Engineer: The target is phosphoribosyl-ATP pyrophosphatase from a Planctomycetaceae bacterium: MTSDRHILAQLMTVIEDRKTNPPPRSYTTKLFDGGVAKIGEKITEEAAEVVEAAEQAEDDAGRQQLVHEAADLIYHLWVMLGHCGIPLEQVEQELAGRFGVSGLDEKAARQAHSPPPGGADD

The starting design is a 63-residue minibinder: SRERRRKEFLEQAAEFKAWLKEELAEASSEEELQQLLKDLLAFKQDMMLAFGITPSEFEAGMQ

The predicted pose of the binder on its target:
């Protein structure tokens, strides 16, 4: 398997490493020590910042601020997953399942137009 | 916001610098110094990942 990983999966790996190998005075370690209450406070704060940045995203600088705030929110969401022991893959599977159902419906619709009888046994 | 992130970074940096100063004053072996370097790099990585602090901003804030 390649070592190239999606950047969001790479982020989760770092966060999980902070949980199992906590360095002293790490910001991420402080979040884990504070638990759901502390991590949740940051998630709520960052979500509000995303909304505020979106309301002001009319030029390149404002859109860059929105990108920054979205990354901050993602970071703290990943920390909550790590705190609760939820692998990122479970979130990915949840979302992929939603796309897979839609994709299967679309594929079935195309095949319904002229489905050949599959492998008729003679 | 950017201003909140920079303020949080500077607060985190001030705490870390004070802690590092005490640890460096007490470090007596190469292994202890190497561990402190690893701790600094982990702190830097956290600031970059959690707050989007650039390497040059990190250097400026750790002055």
């Amino acid at each position: 398997m390649t070592s190239d990983r999606h950047i969001l999966a790479q982020l989760m790996t770092v966060i999980e490493d902070r949980k199992t190998n906590p360095p002293p005075r790490s910001y991420t370690t402080k979040l884990f020590d504070g638990g759901v209450a502390k991590i949740g406070e940051k998630i709520t704060e960052e979500a509000a910042e995303v909304v505020e940045a979106a309301e002001q995203a009319e030029d390149d600088a404002g859109r860059q601020q929105l990108v920054h705030e979205a990354a901050d929110l993602i970071y703290h969401l990943w920390v909550m997953l790590g705190h609760c022991g939820i692998p990122l893959e479970q979130v990915e599977q949840e979302l992929a399942g939603r796309f897979g159902v839609s994709g299967l419906d679309e594929k079935a619709a195309r095949q319904a137009h002229s489905p050949p009888p599959g492998g008729a046994d003679d | 916001s950017r201003e909140r992130r920079r303020k949080e970074f500077l607060e985190q940096a001030a705490e870390f610098k004070a802690w590092l100063k005490e640890e460096l004053a007490e470090a007596s072996s190469e292994e202890e110094l190497q561990q402190l370097l690893k701790d600094l790099l982990a702190f830097k990585q956290d600031m970059m990942l959690a707050f989007g602090i650039t390497p040059s901003e990190f250097e400026a804030g750790m002055q």

Analyst: All structures and binding effects here are computed predictions, not laboratory measurements.

Engineer: Is there any binding benefit from D39L, in the binder's second helix?

Analyst: None; it is a predicted liability, so the starting design stays. Leucine rests against target P24 as aspartate does, but binder F16 loses target R25, binder A42 loses target P23, and binder D46 loses its hydrogen bond to the target's T28 backbone. These losses may outweigh gains elsewhere.

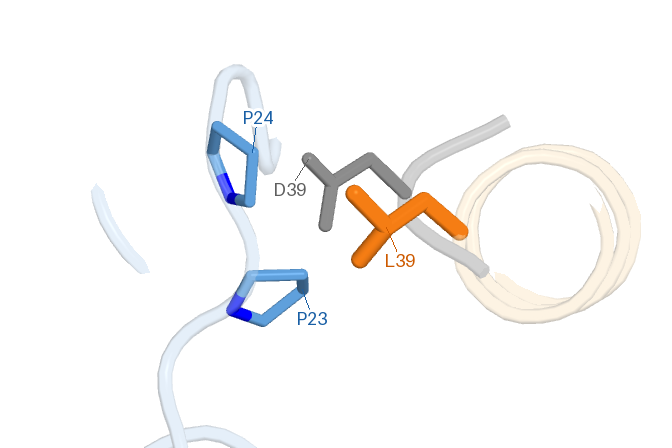
D39L beside target P23 and P24, with the old side chain gray, the new one orange and target residues blue. Throughout, dashed lines are the polar contacts of just the one model drawn; the text follows the consensus of the predictions, so the two can differ.

Engineer: Would L49M, on the same helix, outcompete the starting design?

Analyst: Plausibly not; they look evenly matched in the predictions, and leucine stays. Both hydrophobic side chains cover target L11, V14 and Y75.

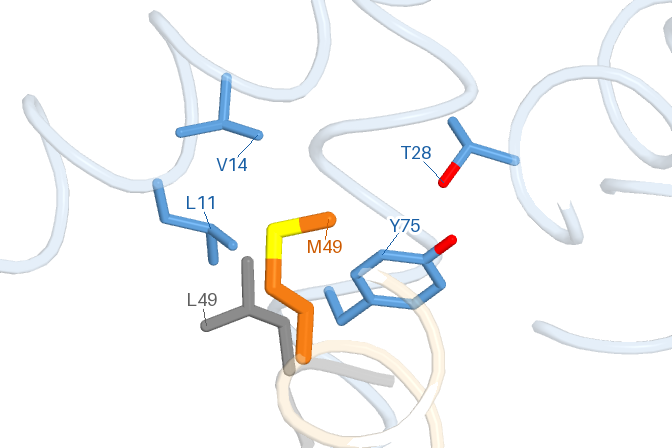
L49M with target L11, V14, T28 and Y75.

Engineer: Does Q12W, in the first helix, reduce binding?

Analyst: No, it increases predicted binding and is carried forward. Glutamine hydrogen-bonds to target K30, whereas tryptophan lies against S26, Y27 and K30. The broad ring probably buries enough surface to offset losing binder E15's salt bridge to target K30 and binder M47's contact with target Y27.

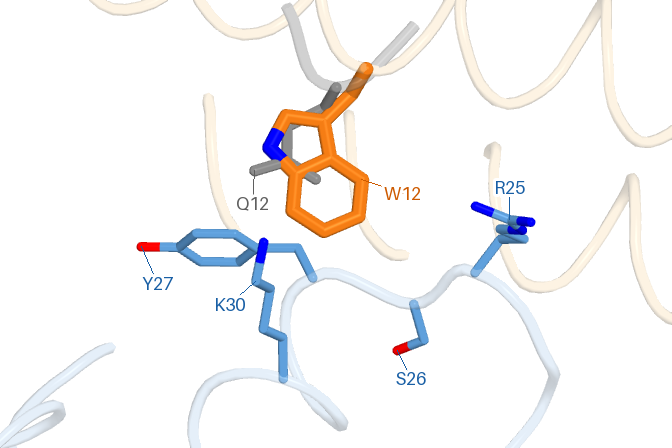
Q12W with target R25, S26, Y27 and K30.

Engineer: Is S1H with A42E expected to enhance or reduce affinity?

Analyst: It is expected to reduce it sharply, so neither is kept. At the binder's tip, histidine trades backbone hydrogen bonds to target E49 and E69 for packing there and a hydrogen bond to E52. In the second helix, glutamate keeps target P23 and adds R18, but sits near D17. Repulsion is a possible cause, though neither mutation is isolated.

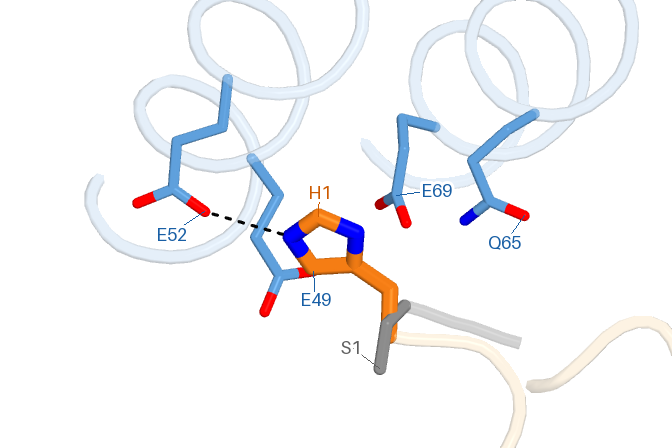
S1H with target E49, E52, Q65 and E69.

Engineer: Should F51R, in the second helix, keep, gain or lose binding?

Analyst: It is predicted to lose binding, and is dropped. Arginine retains phenylalanine's contact with target Y27 and adds salt bridges to E46 and D72. Those may not repay the cost of burying a charge in place of an aromatic ring.

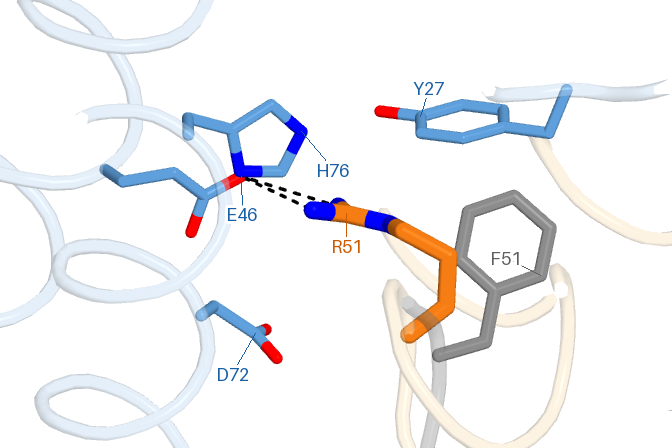
F51R with target Y27, E46, D72 and H76.

Engineer: Does any benefit come from R5N with A42L?

Analyst: Yes, a predicted benefit, and both join W12 in the best design so far. In the first helix, asparagine hydrogen-bonds to target D72, replacing arginine's salt bridges to E69 and D72 and hydrogen bond to H68. Leucine keeps alanine's contact with target P23 and also leans on R18. Fuller packing may help, but the credit belongs to the pair.

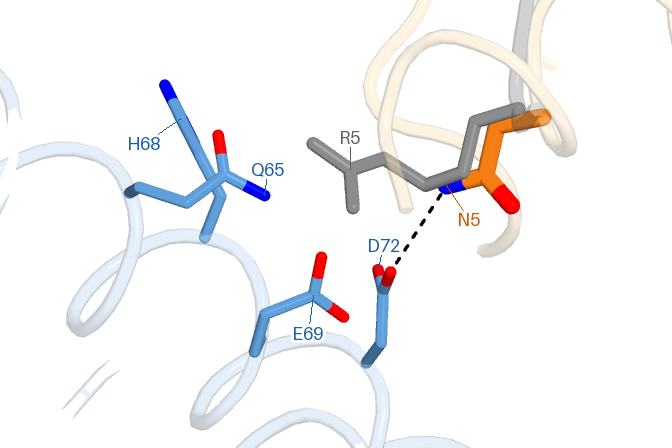
R5N with target Q65, H68, E69 and D72.

Engineer: Would A50D outcompete that design?

Analyst: No, it is predicted to lose badly. Alanine, on the second helix, nestles against target Y27 and Y75. The variant cannot be placed reliably, so its contacts are unknown; a charged group is presumably hard to accommodate against those rings.

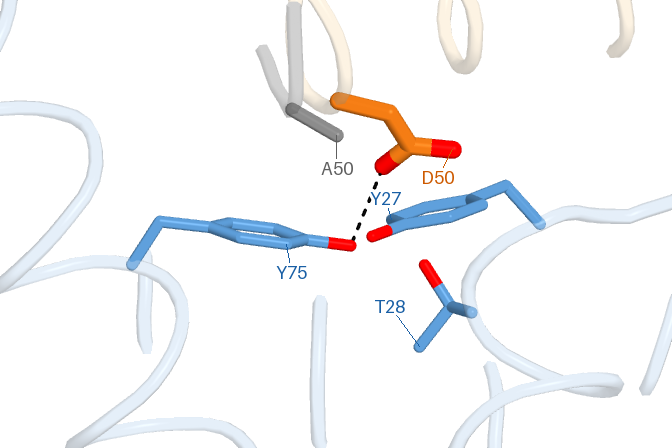
A50D with target Y27, T28 and Y75.

Engineer: Does D46H together with A50D reduce binding?

Analyst: Yes, predicted binding falls steeply, and both are discarded. Binder D46 forms a salt bridge with target R18 and hydrogen bonds with S26, T28 and the backbone of Y27 and T28. Histidine merely rests against target R18 and P23. Binder D50 now pairs with target R18 and hydrogen-bonds to Y75, which apparently cannot replace that network.

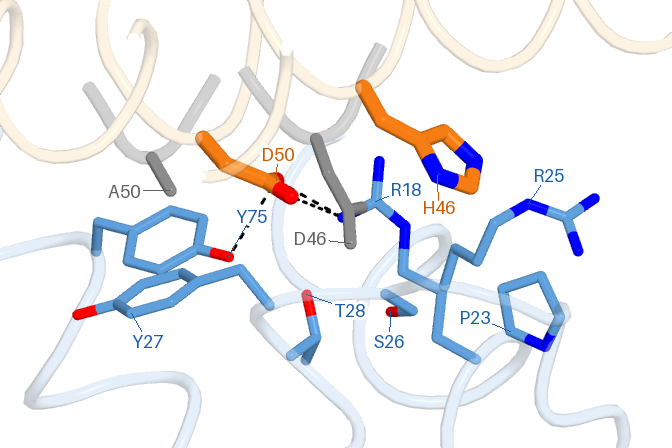
D46H and A50D with target R18, P23, R25, S26, Y27, T28 and Y75.

Engineer: Is the step combining R2Y, D39Y and L49M affinity-enhancing or affinity-reducing?

Analyst: It is expected to be enhancing, and all three are carried forward. Binder Y2 touches target H68, as arginine does. Binder Y39 extends aspartate's contact with target P24 to P23, and binder M49 adds target I15 and R18 to the patch leucine covers. Wider packing may explain the gain, but no single mutation can claim it, and L49M alone makes no clear difference in the starting design.

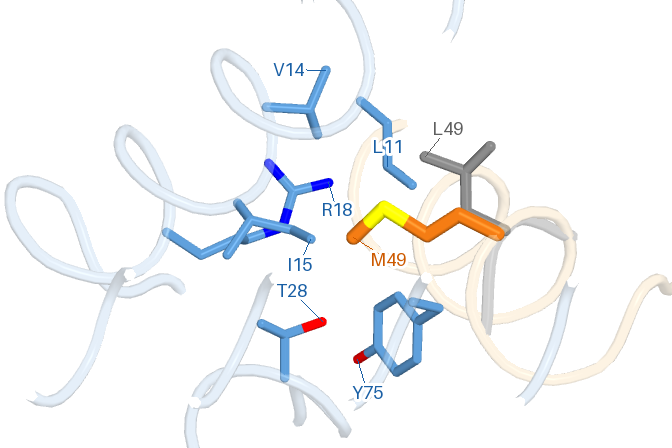
L49M with target L11, V14, I15, R18, T28 and Y75.

Engineer: Would F16L, Y39F and M47F together keep, gain or lose binding?

Analyst: They are predicted to lose a great deal. Beforehand, binder F16 lies against target R25, binder Y39 covers target P23 and P24, and binder M47 only grazes target Y27. The variant has no dependable placement, so contacts cannot identify the cause.

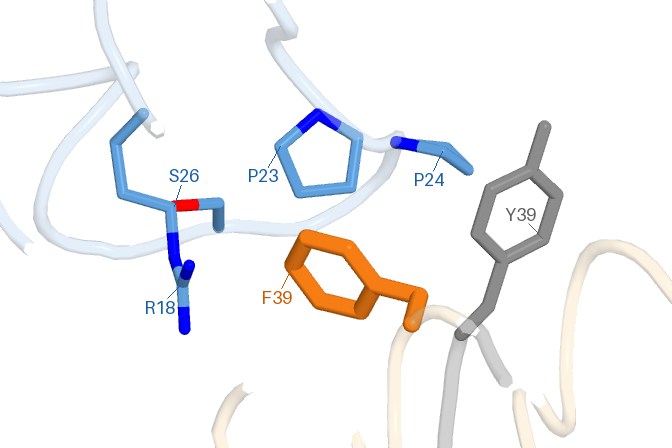
Y39F, laid onto the earlier design's pose, with target R18, P23, P24 and S26.

Engineer: Any binding benefit from D46S?

Analyst: None; it is a severe predicted liability. Serine hardly reaches target R18, S26, Y27 and T28, which aspartate holds through its salt bridge and hydrogen bonds. Binder M49 also loses target R18. A short, neutral hydroxyl seems a poor substitute for a carboxylate here.

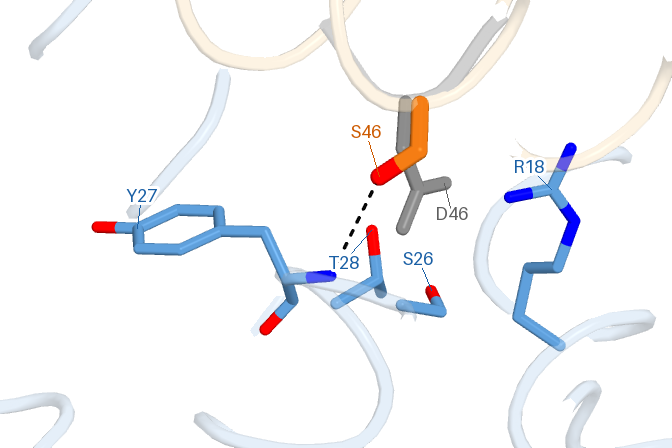
D46S with target R18, S26, Y27 and T28.

Engineer: Would R4I, in the first helix, outcompete the best design so far?

Analyst: No, it is predicted to lose by a wide margin. Arginine forms salt bridges with target E45, E46 and E49, despite the positive K42 nearby. Isoleucine only brushes target E49, and probably lacks both the charge and the reach this acidic patch favors.

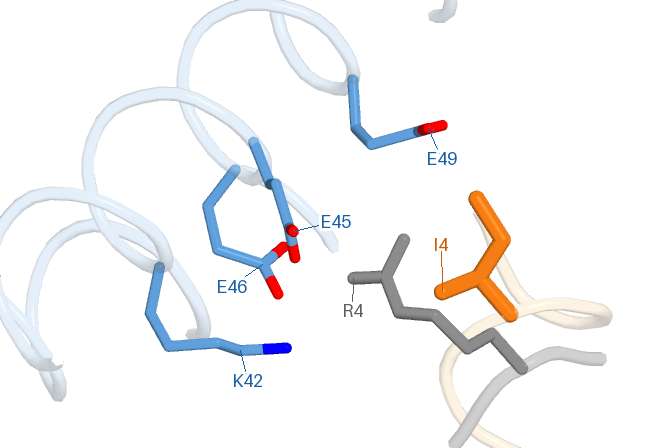
R4I with target K42, E45, E46 and E49.

Engineer: Does R4K with M47I reduce binding?

Analyst: Yes, greatly, in the prediction, and no trustworthy bound arrangement emerges. Lysine keeps the charge but lacks arginine's forked end, which may be needed to span the target's glutamates. Binder M47 has little contact with target Y27, yet a branched replacement could unsettle the helix, so either mutation may be responsible.

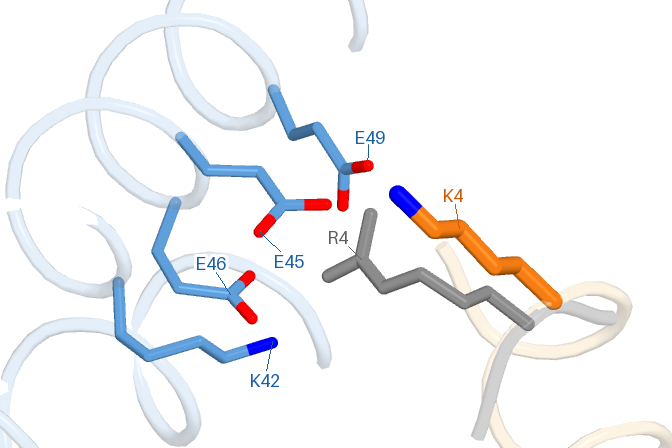
R4K, laid onto the earlier design's pose, with target K42, E45, E46 and E49.

Engineer: Should N5D with M49L enhance or reduce affinity?

Analyst: The pair is expected to reduce it strongly. Asparagine's hydrogen bond to target D72 gives way to one with H68, and aspartate puts negative charge near target E46 and D72. Leucine loses methionine's reach to target I15 and R18. Repulsion and thinner packing could both contribute.

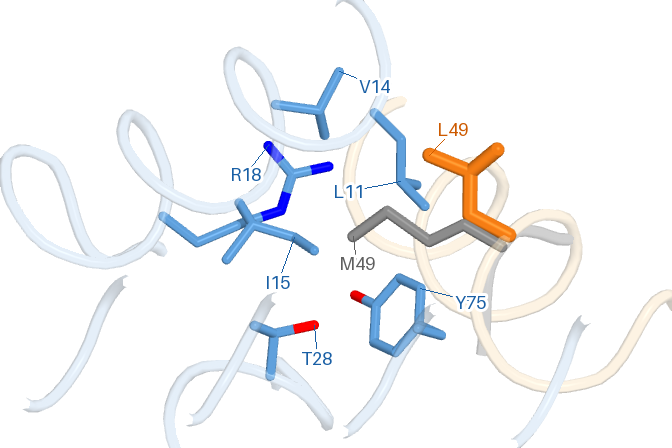
M49L with target L11, V14, I15, R18, T28 and Y75.

Engineer: Is L42I likely to keep, gain or lose binding?

Analyst: It is predicted to lose binding. Both isomers touch target R18 and P23, but the backbone hydrogen bond to R18 disappears. Isoleucine branches closer to the backbone, which may shift the local fit.

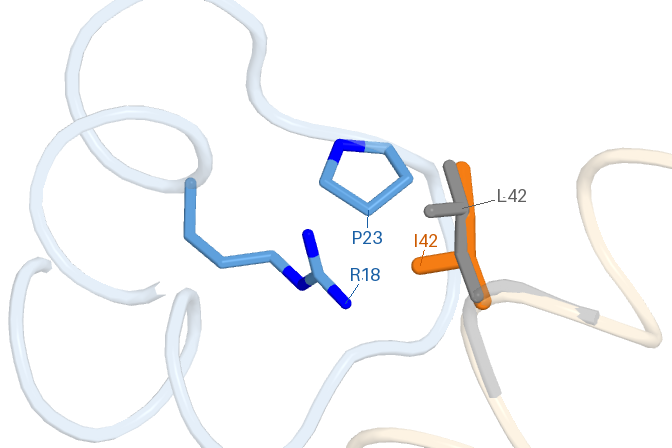
L42I with target R18 and P23.

Engineer: Does F51A bring any binding benefit?

Analyst: None; it is a major predicted liability. Alanine gives up phenylalanine's packing against target Y27 and scarcely reaches D72, while binder M49 loses target R18. Together with F51R, this suggests that the position favors a large, uncharged ring.

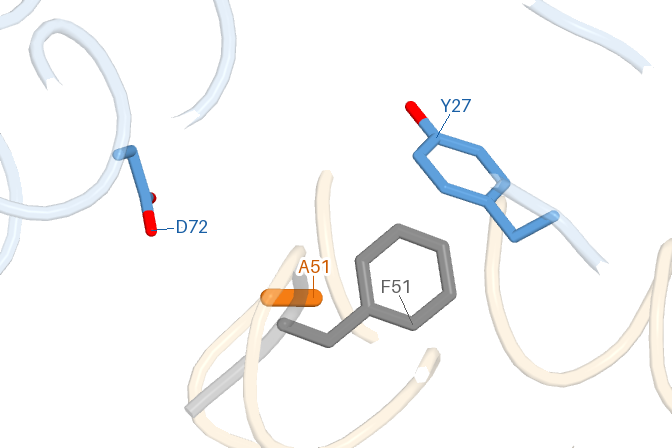
F51A with target Y27 and D72.

Engineer: Would F16L with F51L outcompete the best design so far?

Analyst: No, it is expected to fall far behind. Binder F16 meets target R25 and binder F51 meets target Y27, but where the leucines would sit is uncertain. Flat aromatic faces may matter beyond hydrophobicity, though this step cannot separate the two sites.

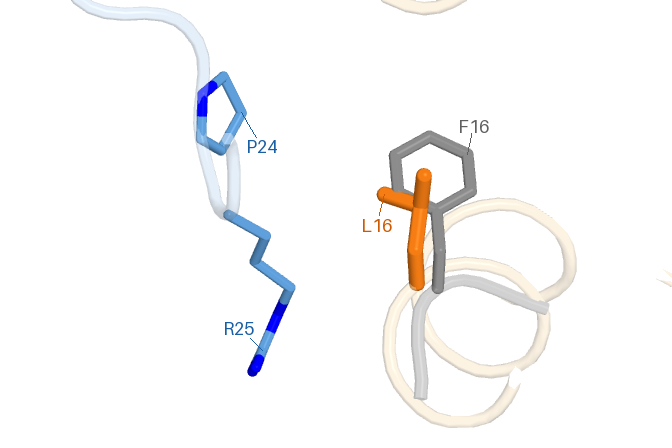
F16L with target P24 and R25.

Engineer: Do R4A, M49Y and A50E together reduce binding?

Analyst: Yes, modelled binding drops heavily. Binder A4 loses arginine's salt bridges to the target's glutamates. Binder Y49 keeps target L11, V14 and Y75 but misses I15 and R18, and binder E50 puts a charge where alanine meets target Y27 and Y75. Any of these could contribute.

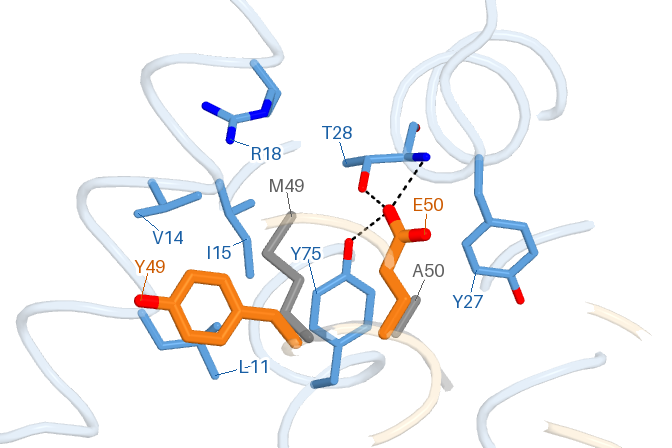
M49Y and A50E with target L11, V14, I15, R18, Y27, T28 and Y75.

Engineer: Which design is best overall?

Analyst: The one carrying R2Y, R5N, Q12W, D39Y, A42L and L49M. It has a confidently modelled interface and is predicted to bind far better than the start: SYERNRKEFLEWAAEFKAWLKEELAEASSEEELQQLLKYLLLFKQDMMMAFGITPSEFEAGMQ

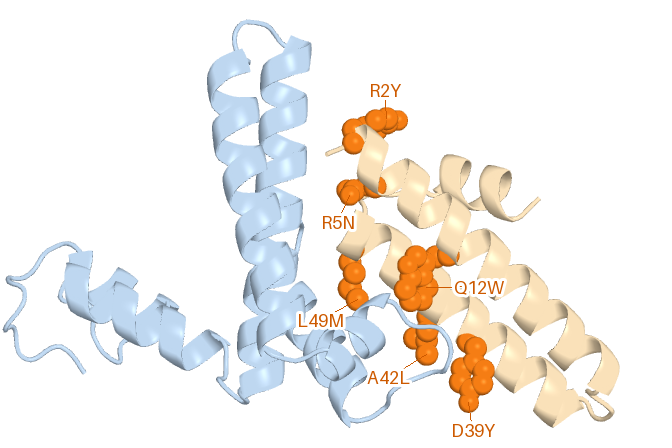
The final complex, with the target pale blue, the binder pale orange and side chains that differ from the start as orange spheres.

Engineer: What does this target want from a binder?

Analyst: The predictions favor charged anchors on both binder helices: arginine at 4 for target E45, E46 and E49, and aspartate at 46 for target R18 and S26 through T28. Around target Y27, they favor tryptophan at binder position 12, phenylalanine at 51 and a small alanine at 50. Leucine at 42 suits target R18 and P23 better than isoleucine does. Binder Y2, N5, F16, Y39 and M49 also appear suitable, though their support comes from combined mutations.

The predictions argue against shortening the anchors, replacing the ring at 51, putting leucine at 39 or placing an acid at 50. Less certainly, they disfavor acids at 5 and 42, close to the target's own negative charges.